# Side-chain chemistry at the interface of a minibinder and a bacterial PIN domain

The target is a bacterial PIN domain-containing protein, of which the sequence studied here may represent one domain. The site is a surface rich in arginine and lysine, spread over helices, strands and loops, and the binder is a helical miniprotein of 73 residues.

Target sequence: MERAGVKYLLDTAVWINGVTLPEVLPQRIRRVLAKEDLKALCSVSLLETAILYRLRRLEFEGTLPDLFAAGLSADLRLVELTPAIAARTNELPQDFPGDPFDRTIVATAAVLNLRLITADSAIRDSRSCAVVYYPFKPSRART

Starting binder sequence: DEARRELEELLAEFKAVVDAAEEAGKGEELVKQARVLYRFLFEEGLDMSPEDREEDMDPARQYMAELREALAQ

A model of the two together, with the target as the first chain:
């Protein structure tokens, strides 16, 4: 059951950038990230982040545990996968992009009635959950 | 003032459209998403900058247009 006060779900990129490169986020998004007790992160975003770290796609000078310690503050609610969320992934539109991380994150927002903060126009256009969409410059991750 | 009046007018229209769609059993998934946005605008809309507020009012107009289309069917 959703706890009172949480209104936003962060996608993985928004969370990582908030920790490592906040200047690439629009001021509106940075204001949301600064507010206490309004935001959640899906636990699968931790796995996605670990994959990006292993692939050297993050600009972070530290260990992966250091990144998690910096990004998982008391005012960020970590949401675990539930049977309801897992089932919801199969109810997404047939043309949804199909990325398992995206599907799980979108399903979490839909089940918990949260607005997903994302720069992904395909997620916005899928109309699978309510969003806060913003246009975003590419990540500064190394290629 | 003008910003408060504009938001209140939007919210009244938004609520009326969403309520009508829900009562008609039309656009059930869109109704759920629209209520999430309505609640946010109702609770936070006057505390936002004008630019941020307009970015959330645009999606509300989009939901209303889609729900009106569903109601017309």
């Amino acid at each position: 059951m959703e706890r009172a006060g949480v209104k936003y779900l962060l996608d993985t990129a928004v969370w990582i950038n908030g920790v490592t490169l906040p200047e690439v986020l629009p001021q509106r998004i940075r204001r949301v990230l600064a507010k206490e007790d309004l935001k959640a992160l899906c636990s699968v975003s931790l796995l996605e982040t670990a994959i990006l770290y292993r692939l050297r796609r993050l600009e972070f000078e530290g260990t992966l545990p250091d990144l998690f310690a910096a990004g998982l503050s008391a005012d960020l609610r970590l949401v675990e996968l539930t049977p309801a969320i897992a089932a919801r992934t199969n109810e997404l539109p047939q043309d949804f992009p199909g990325d398992p991380f995206d599907r799980t994150i979108v399903a979490t927002a839909a089940v918990l009635n949260l607005r997903l903060i994302t720069a992904d126009s395909a997620i916005r256009d899928s109309r699978s959950c309510a969003v806060v969409y913003y246009p975003f410059k590419p990540s500064r991750a190394r290629t | 003032d003008e910003a408060r009046r504009e938001l209140e007018e939007l919210l009244a229209e938004f609520k009326a459209v969403v309520d009508a769609a829900e009562e008609a059993g039309k656009g059930e998934e869109l109704v759920k998403q629209a209520r999430v946005l309505y609640r946010f605008l109702f609770e936070e809309g006057l505390d936002m900058s004008p630019e941020d507020r307009e970015e959330d009012m645009d999606p509300a107009r989009q939901y209303m247009a889609e729900l009106r289309e569903a109601l017309a069917q």

On the target, the site comprises R28, R31 and R88 in helices, Y8 and R115 in strands, and K7, K35, L38, N113, L114 and R127 to A130 in loops. The starting binder meets it mainly through helices 2 and 3. Every structure and binding effect described here is computed, not measured. Each variant carries mutations in the binder and is compared with the working design, the best sequence up to that point.

## Helices 2 and 3 against the basic surface

The first variant is D52E+D56I, in helix 3. Binder D52 rests against target R28 and forms a salt bridge with R31, while binder D56 pairs with target R28 and R115. The variant is predicted to bind far worse, and the model cannot place it reliably. Isoleucine removes a charge and glutamate displaces another, but this pair cannot separate their effects.

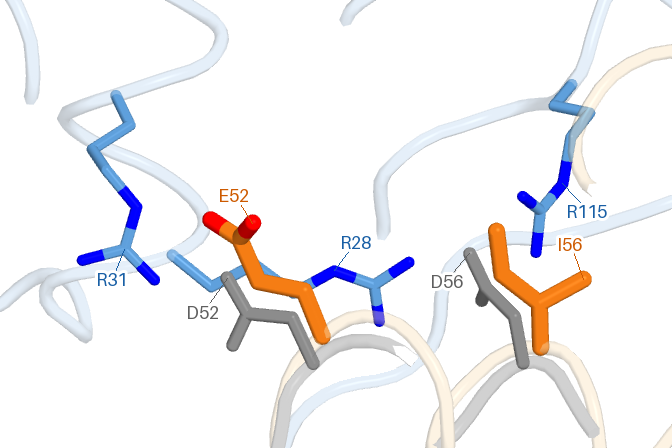
D52E+D56I laid onto the working design's pose, with old side chains in gray, new ones in orange and target R28, R31 and R115 in blue. Here and below, any dashes link polar atoms that lie close in one sampled model; the description keeps to bonds found in a majority of the models.

Q33A+D52E combines the same lengthened acid with a mutation in helix 2, where binder Q33 hydrogen-bonds to the backbone of target R127 and lies against C129 and A130. This variant is expected to be a weaker binder, with no dependable pose. Alanine has no side chain capable of that hydrogen bond, although D52E could also account for the result.

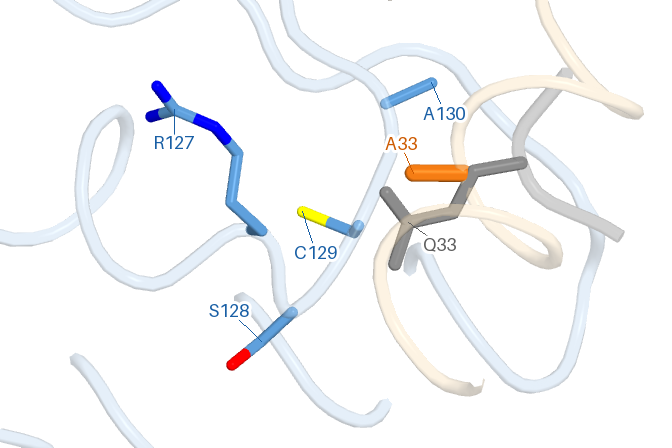
Q33A beside target R127, S128, C129 and A130.

F40L replaces a helix 2 phenylalanine that sits against target Y8 and R115. The mutation is expected to reduce affinity, and the binding geometry becomes uncertain. Leucine may give up the ring's flat contact while remaining a bulky, nonpolar group in charged surroundings.

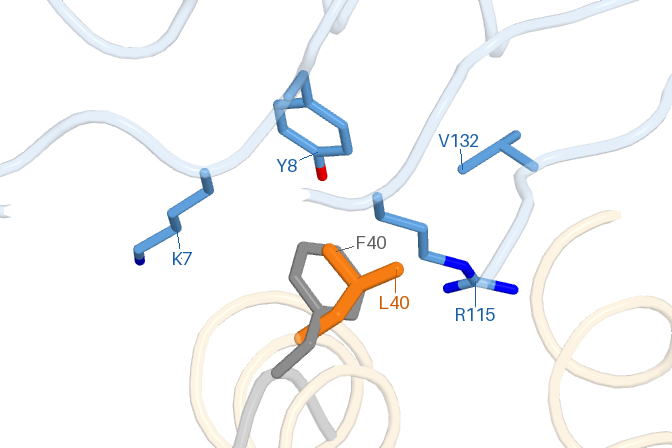
F40L with target K7, Y8 and R115.

D52R reverses the charge of the aspartate next to target R28 and R31. By the model, this variant is much less likely to bind. No trustworthy complex emerges, but repulsion is a reasonable inference, since an arginine now faces arginines where an acid stood.

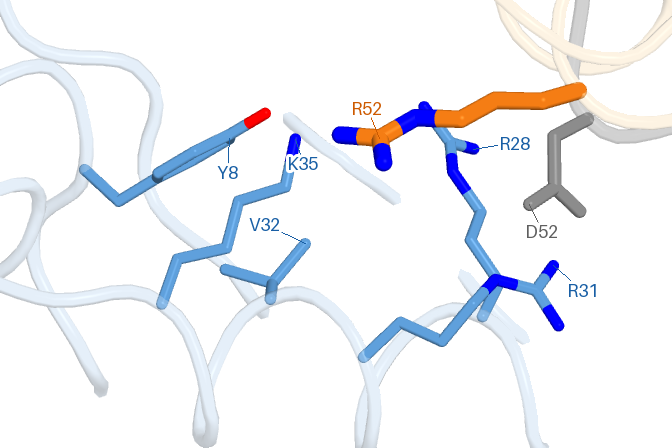
D52R laid onto the working design's pose, near target R28, R31 and K35.

Q33R puts a long, basic side chain in place of the glutamine bonded to the backbone of target R127. A large reduction in affinity is expected, and the pose is unresolved. Arginine can donate hydrogen bonds, but it may be too long for this close approach and too positive for the neighbourhood.

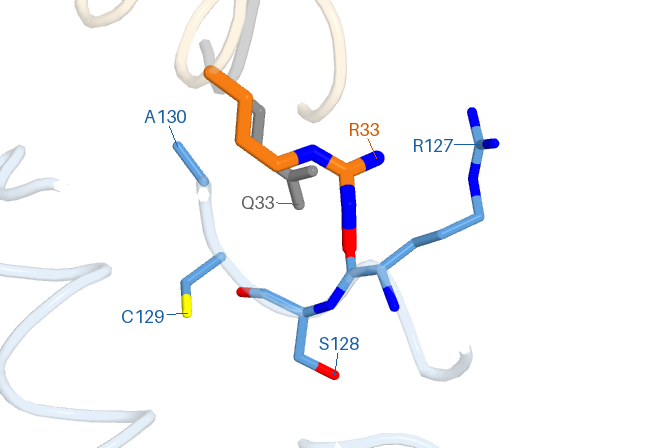
Q33R next to the target loop from R127 to A130.

## The aromatic positions and the surrounding salt bridges

Binder Y63, in helix 3, only grazes target R127, C129 and A130. The variant Y63R is predicted to bind worse and has no reliable placement. So slight an original contact explains little, though added positive charge near target R127 may contribute.

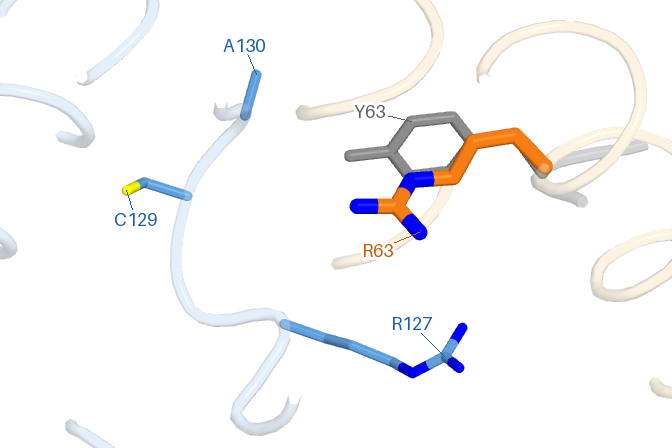
Y63R with target R127, C129 and A130.

F40Y adds a hydroxyl to the ring that meets target Y8 and R115. The variant is expected to be a much weaker binder, and the model settles on no pose. The position may have little spare room, so that even a slightly longer side chain crowds the target.

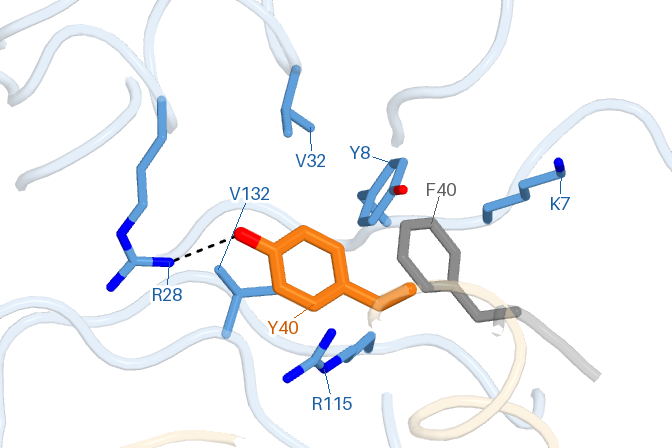
F40Y among target Y8, R28, R115 and V132.

Y63S substitutes a small, neutral residue for the tyrosine at the edge of the target's R127 loop. It is expected to reduce affinity, again without a credible complex. Because serine carries no charge, repulsion cannot explain both mutations at this position. The ring may instead support the binder's own helices, an effect that target contacts would not reveal.

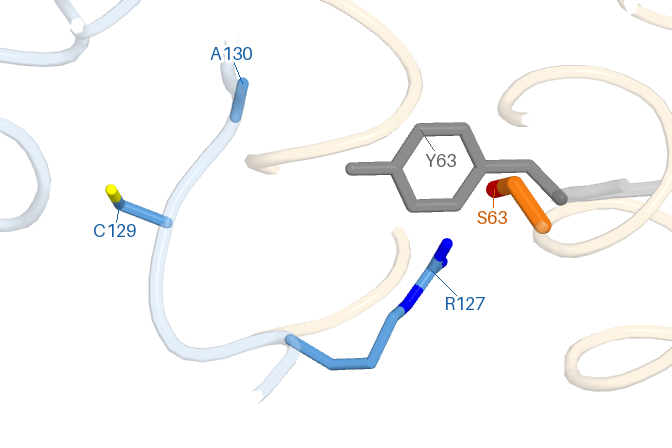
Y63S near target R127, C129 and A130.

L37N+E44T alters helix 2 in two places. Binder L37 makes only marginal contact with target R115, whereas binder E44 forms salt bridges with target K7 and K35. The pair is predicted to bind far worse, leaving the pose undefined. Threonine cannot keep those bridges, and both new residues are poorer helix formers, so either mutation could be responsible.

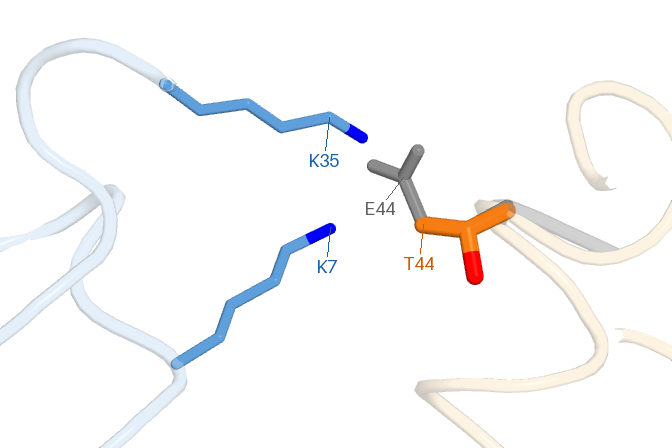
E44T, with the variant laid onto the working design's pose, beside target K7 and K35.

D56W exchanges the aspartate linking target R28 and R115 for tryptophan. The model makes this variant much less likely to bind and offers no firm geometry. Although an indole ring can stack with arginine, here it probably cannot repay the lost charge pairing, and its bulk may keep the surfaces apart.

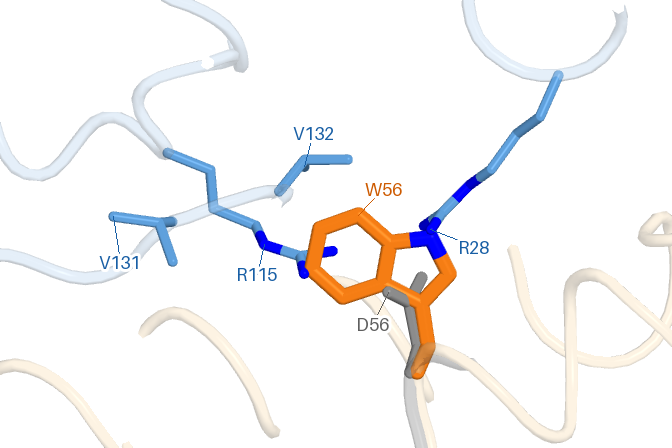
D56W laid onto the working design's pose, with target R28, R115 and V132.

Q33Y+E43Y introduces two tyrosines into helix 2. Binder Q33 holds the backbone of target R127, and binder E43 forms a salt bridge with target K7. Together the mutations are expected to reduce affinity sharply, and no convincing pose is found. Crowding at position 33, loss of charge at position 43, or both could be the cause.

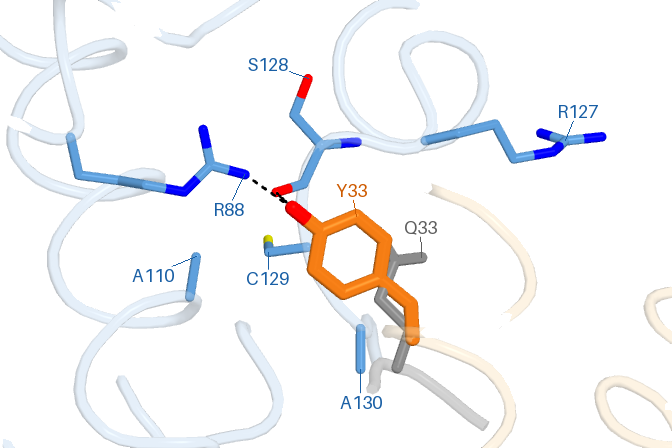
Q33Y with target R88 and the loop from R127 to A130.

D56E+Y63K lengthens the acid paired with target R28 and R115 and replaces the tyrosine that brushes target R127. This variant is expected to be a weaker binder, of uncertain orientation. Since the other replacements of Y63 also fall short, Y63K may suffice to explain it, and the tolerance for glutamate at position 56 remains open.

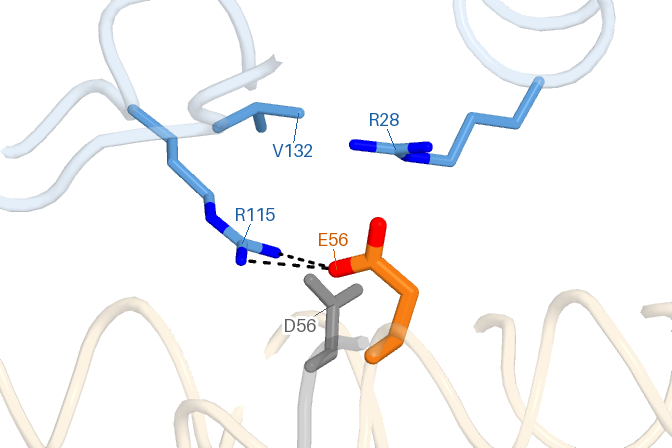
D56E beside target R28, R115 and V132.

## The R28 and R31 patch and the middle of helix 2

D52W places a large aromatic where the binder's aspartate meets target R28 and R31. It is predicted to bind worse, with no well-defined complex. The result is milder than for D52R, which suggests that removing the negative charge costs less than reversing it.

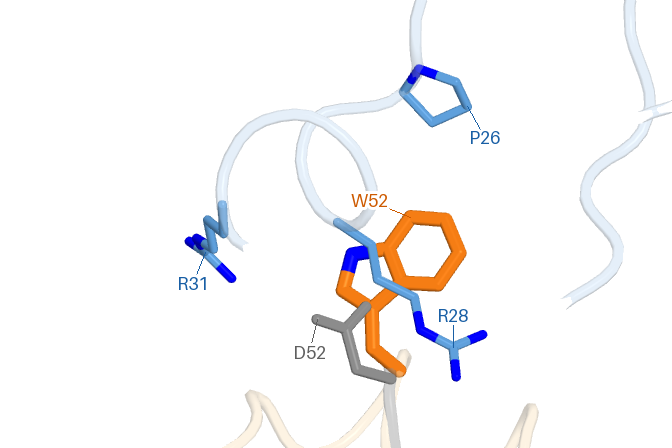
D52W with target P26, R28 and R31.

D52E, now on its own, adds a methylene group to the acid bridged to target R31. By the model it is less likely to bind, and its pose is unreliable. Charge alone therefore seems insufficient, and aspartate's shorter reach may matter. This mutation could account for the outcome of Q33A+D52E, while the larger predicted loss with D52E+D56I points to an additional cost from D56I.

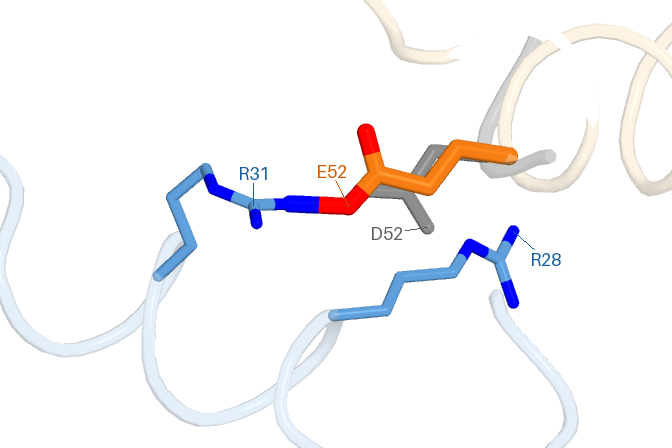
D52E facing target R28 and R31.

V36Q+D52K changes both helices. Binder V36 nestles against target N113, R115 and A130, and D52 again gives up its place beside target R28 and R31. The variant is expected to be a far weaker binder and cannot be positioned with confidence. Lysine repeats the charge reversal of D52R, so no separate effect can be assigned to V36Q.

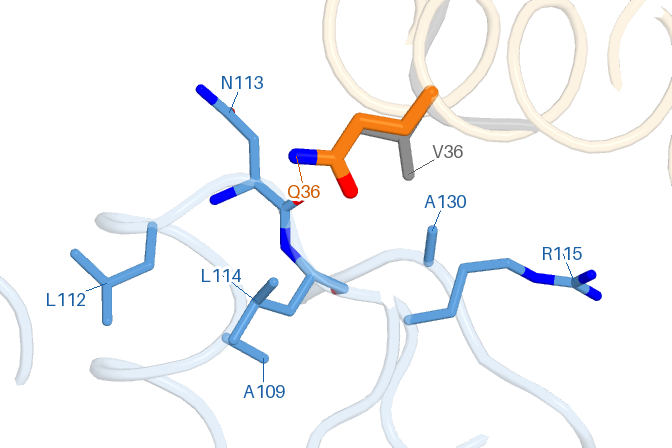
V36Q, with the variant laid onto the working design's pose, near target N113, R115 and A130.

F40S replaces the ring lying against target Y8 and R115 with a small polar side chain. The mutation is expected to enhance affinity greatly, and this variant becomes the working design. Binder S40 makes only light contact with target R115, but binder E44 gains a hydrogen bond to target Y8. Removing bulk plausibly lets neighbouring polar groups reach the target. This would also explain why leucine and tyrosine, both still large, bring no such benefit.

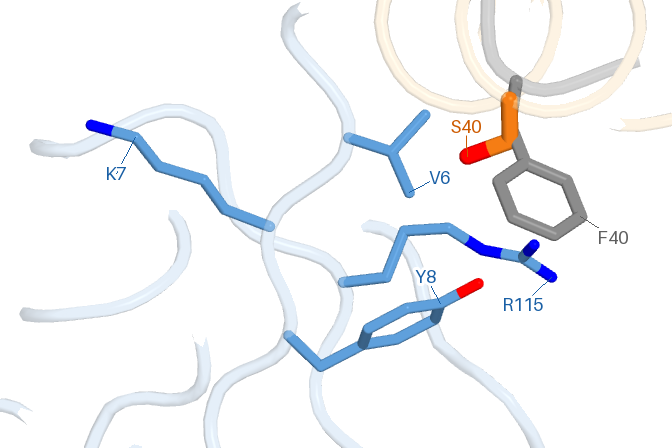
F40S with target V6, K7, Y8 and R115.

## The connecting loop and the region around R127

S49I, added to F40S, lies in the binder loop between helices 2 and 3, where serine just reaches target R31. The variant is predicted to bind better and is carried forward. Binder I49 now lies against target R31, while binder E55 trades its salt bridge with target R28 for a packing contact. The gain probably comes from isoleucine covering the nonpolar stem of the arginine, whose charged tip still pairs with binder D52.

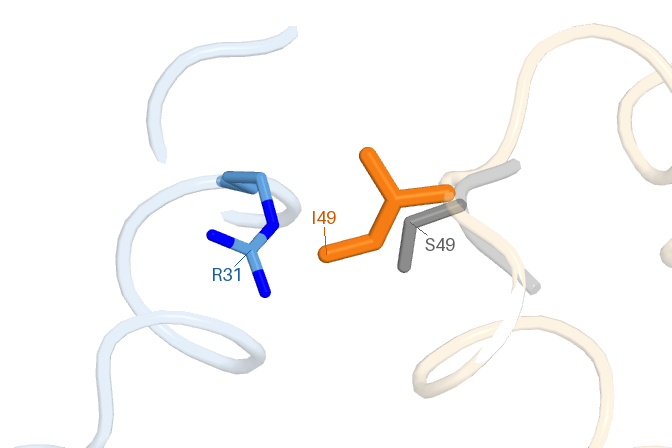
S49I beside target R31.

Q33N+P59E is built on F40S+S49I. Binder Q33 bonds to the backbone of target R127 and touches C129 and A130, whereas binder P59, in helix 3, has no stable target contact. The variant is expected to be a stronger binder and becomes the working design.

Binder N33 keeps the glutamine's contacts with a shorter side chain, and binder E59 forms a new salt bridge with target R127. Binder L30 also comes against that arginine. Meanwhile, binder E55 returns from packing to a salt bridge with target R28, and binder V36 loses contact with target R115. The added charge pair, removal of a helical proline and a closer-fitting amide are all plausible contributors, but neither mutation is tested alone.

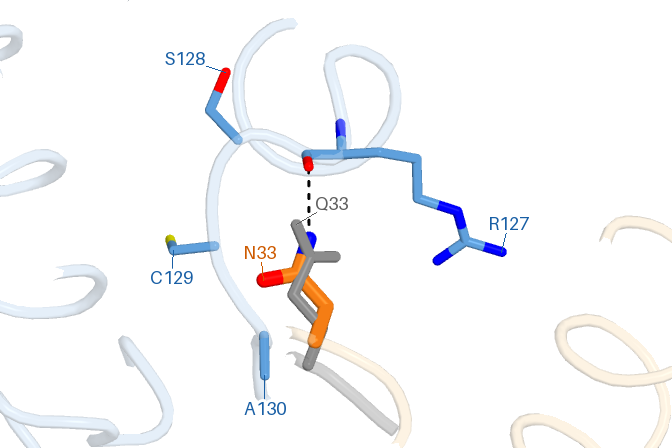
Q33N with target R127, S128, C129 and A130.

## What the target asks of a binder

The best design overall is Q33N+F40S+S49I+P59E. It is predicted to bind far better than the starting design, and its interface is modelled with confidence.

Final binder sequence: DEARRELEELLAEFKAVVDAAEEAGKGEELVKNARVLYRSLFEEGLDMIPEDREEDMDEARQYMAELREALAQ

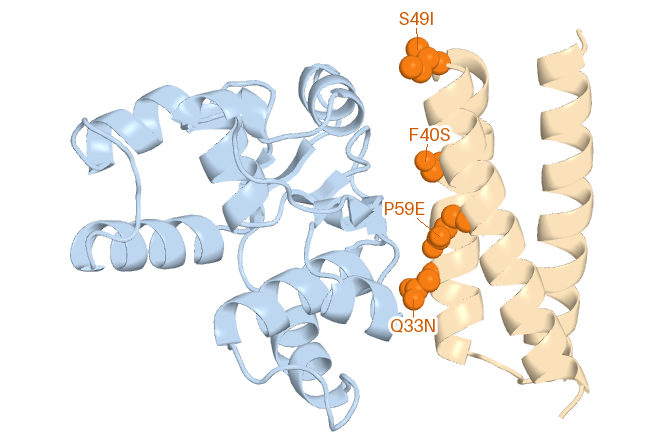
The final complex, with the target in pale blue, the binder in pale orange and the side chains that differ from the start as orange spheres.

The predictions favor acidic side chains matched to the target's basic residues. In helix 2, binder E29, E43 and E44 pair with target R88, K7 and K35, respectively, and E44 also hydrogen-bonds to target Y8. In helix 3, binder D52 pairs with target R31, E55 with R28, D56 with R28 and R115, and both E59 and E66 with R127. Support from single mutations is clearest for positions 52 and 56, and at 52 the model prefers aspartate even to glutamate.

Between these charges, the model favors compact residues along helix 2. A small polar residue suits position 40, where serine hydrogen-bonds to target R115 in the final complex. An amide at position 33 holds the backbone of target R127, and binder V36 fits against target N113 and A130, with binder R39 bonding to the backbone of N113. Larger nonpolar surfaces appear useful alongside arginines, as with binder I49 against target R31 and binder L30 and Y63 against target R127.

The predictions argue against bulk at position 40, tryptophan in place of either helix 3 aspartate, and replacement of Y63. They also disfavor arginine at positions 33 and 52, where it would bring positive charge to an already basic surface. Binder K32 still sits close to target R88, a pairing of like charges whose cost remains untested.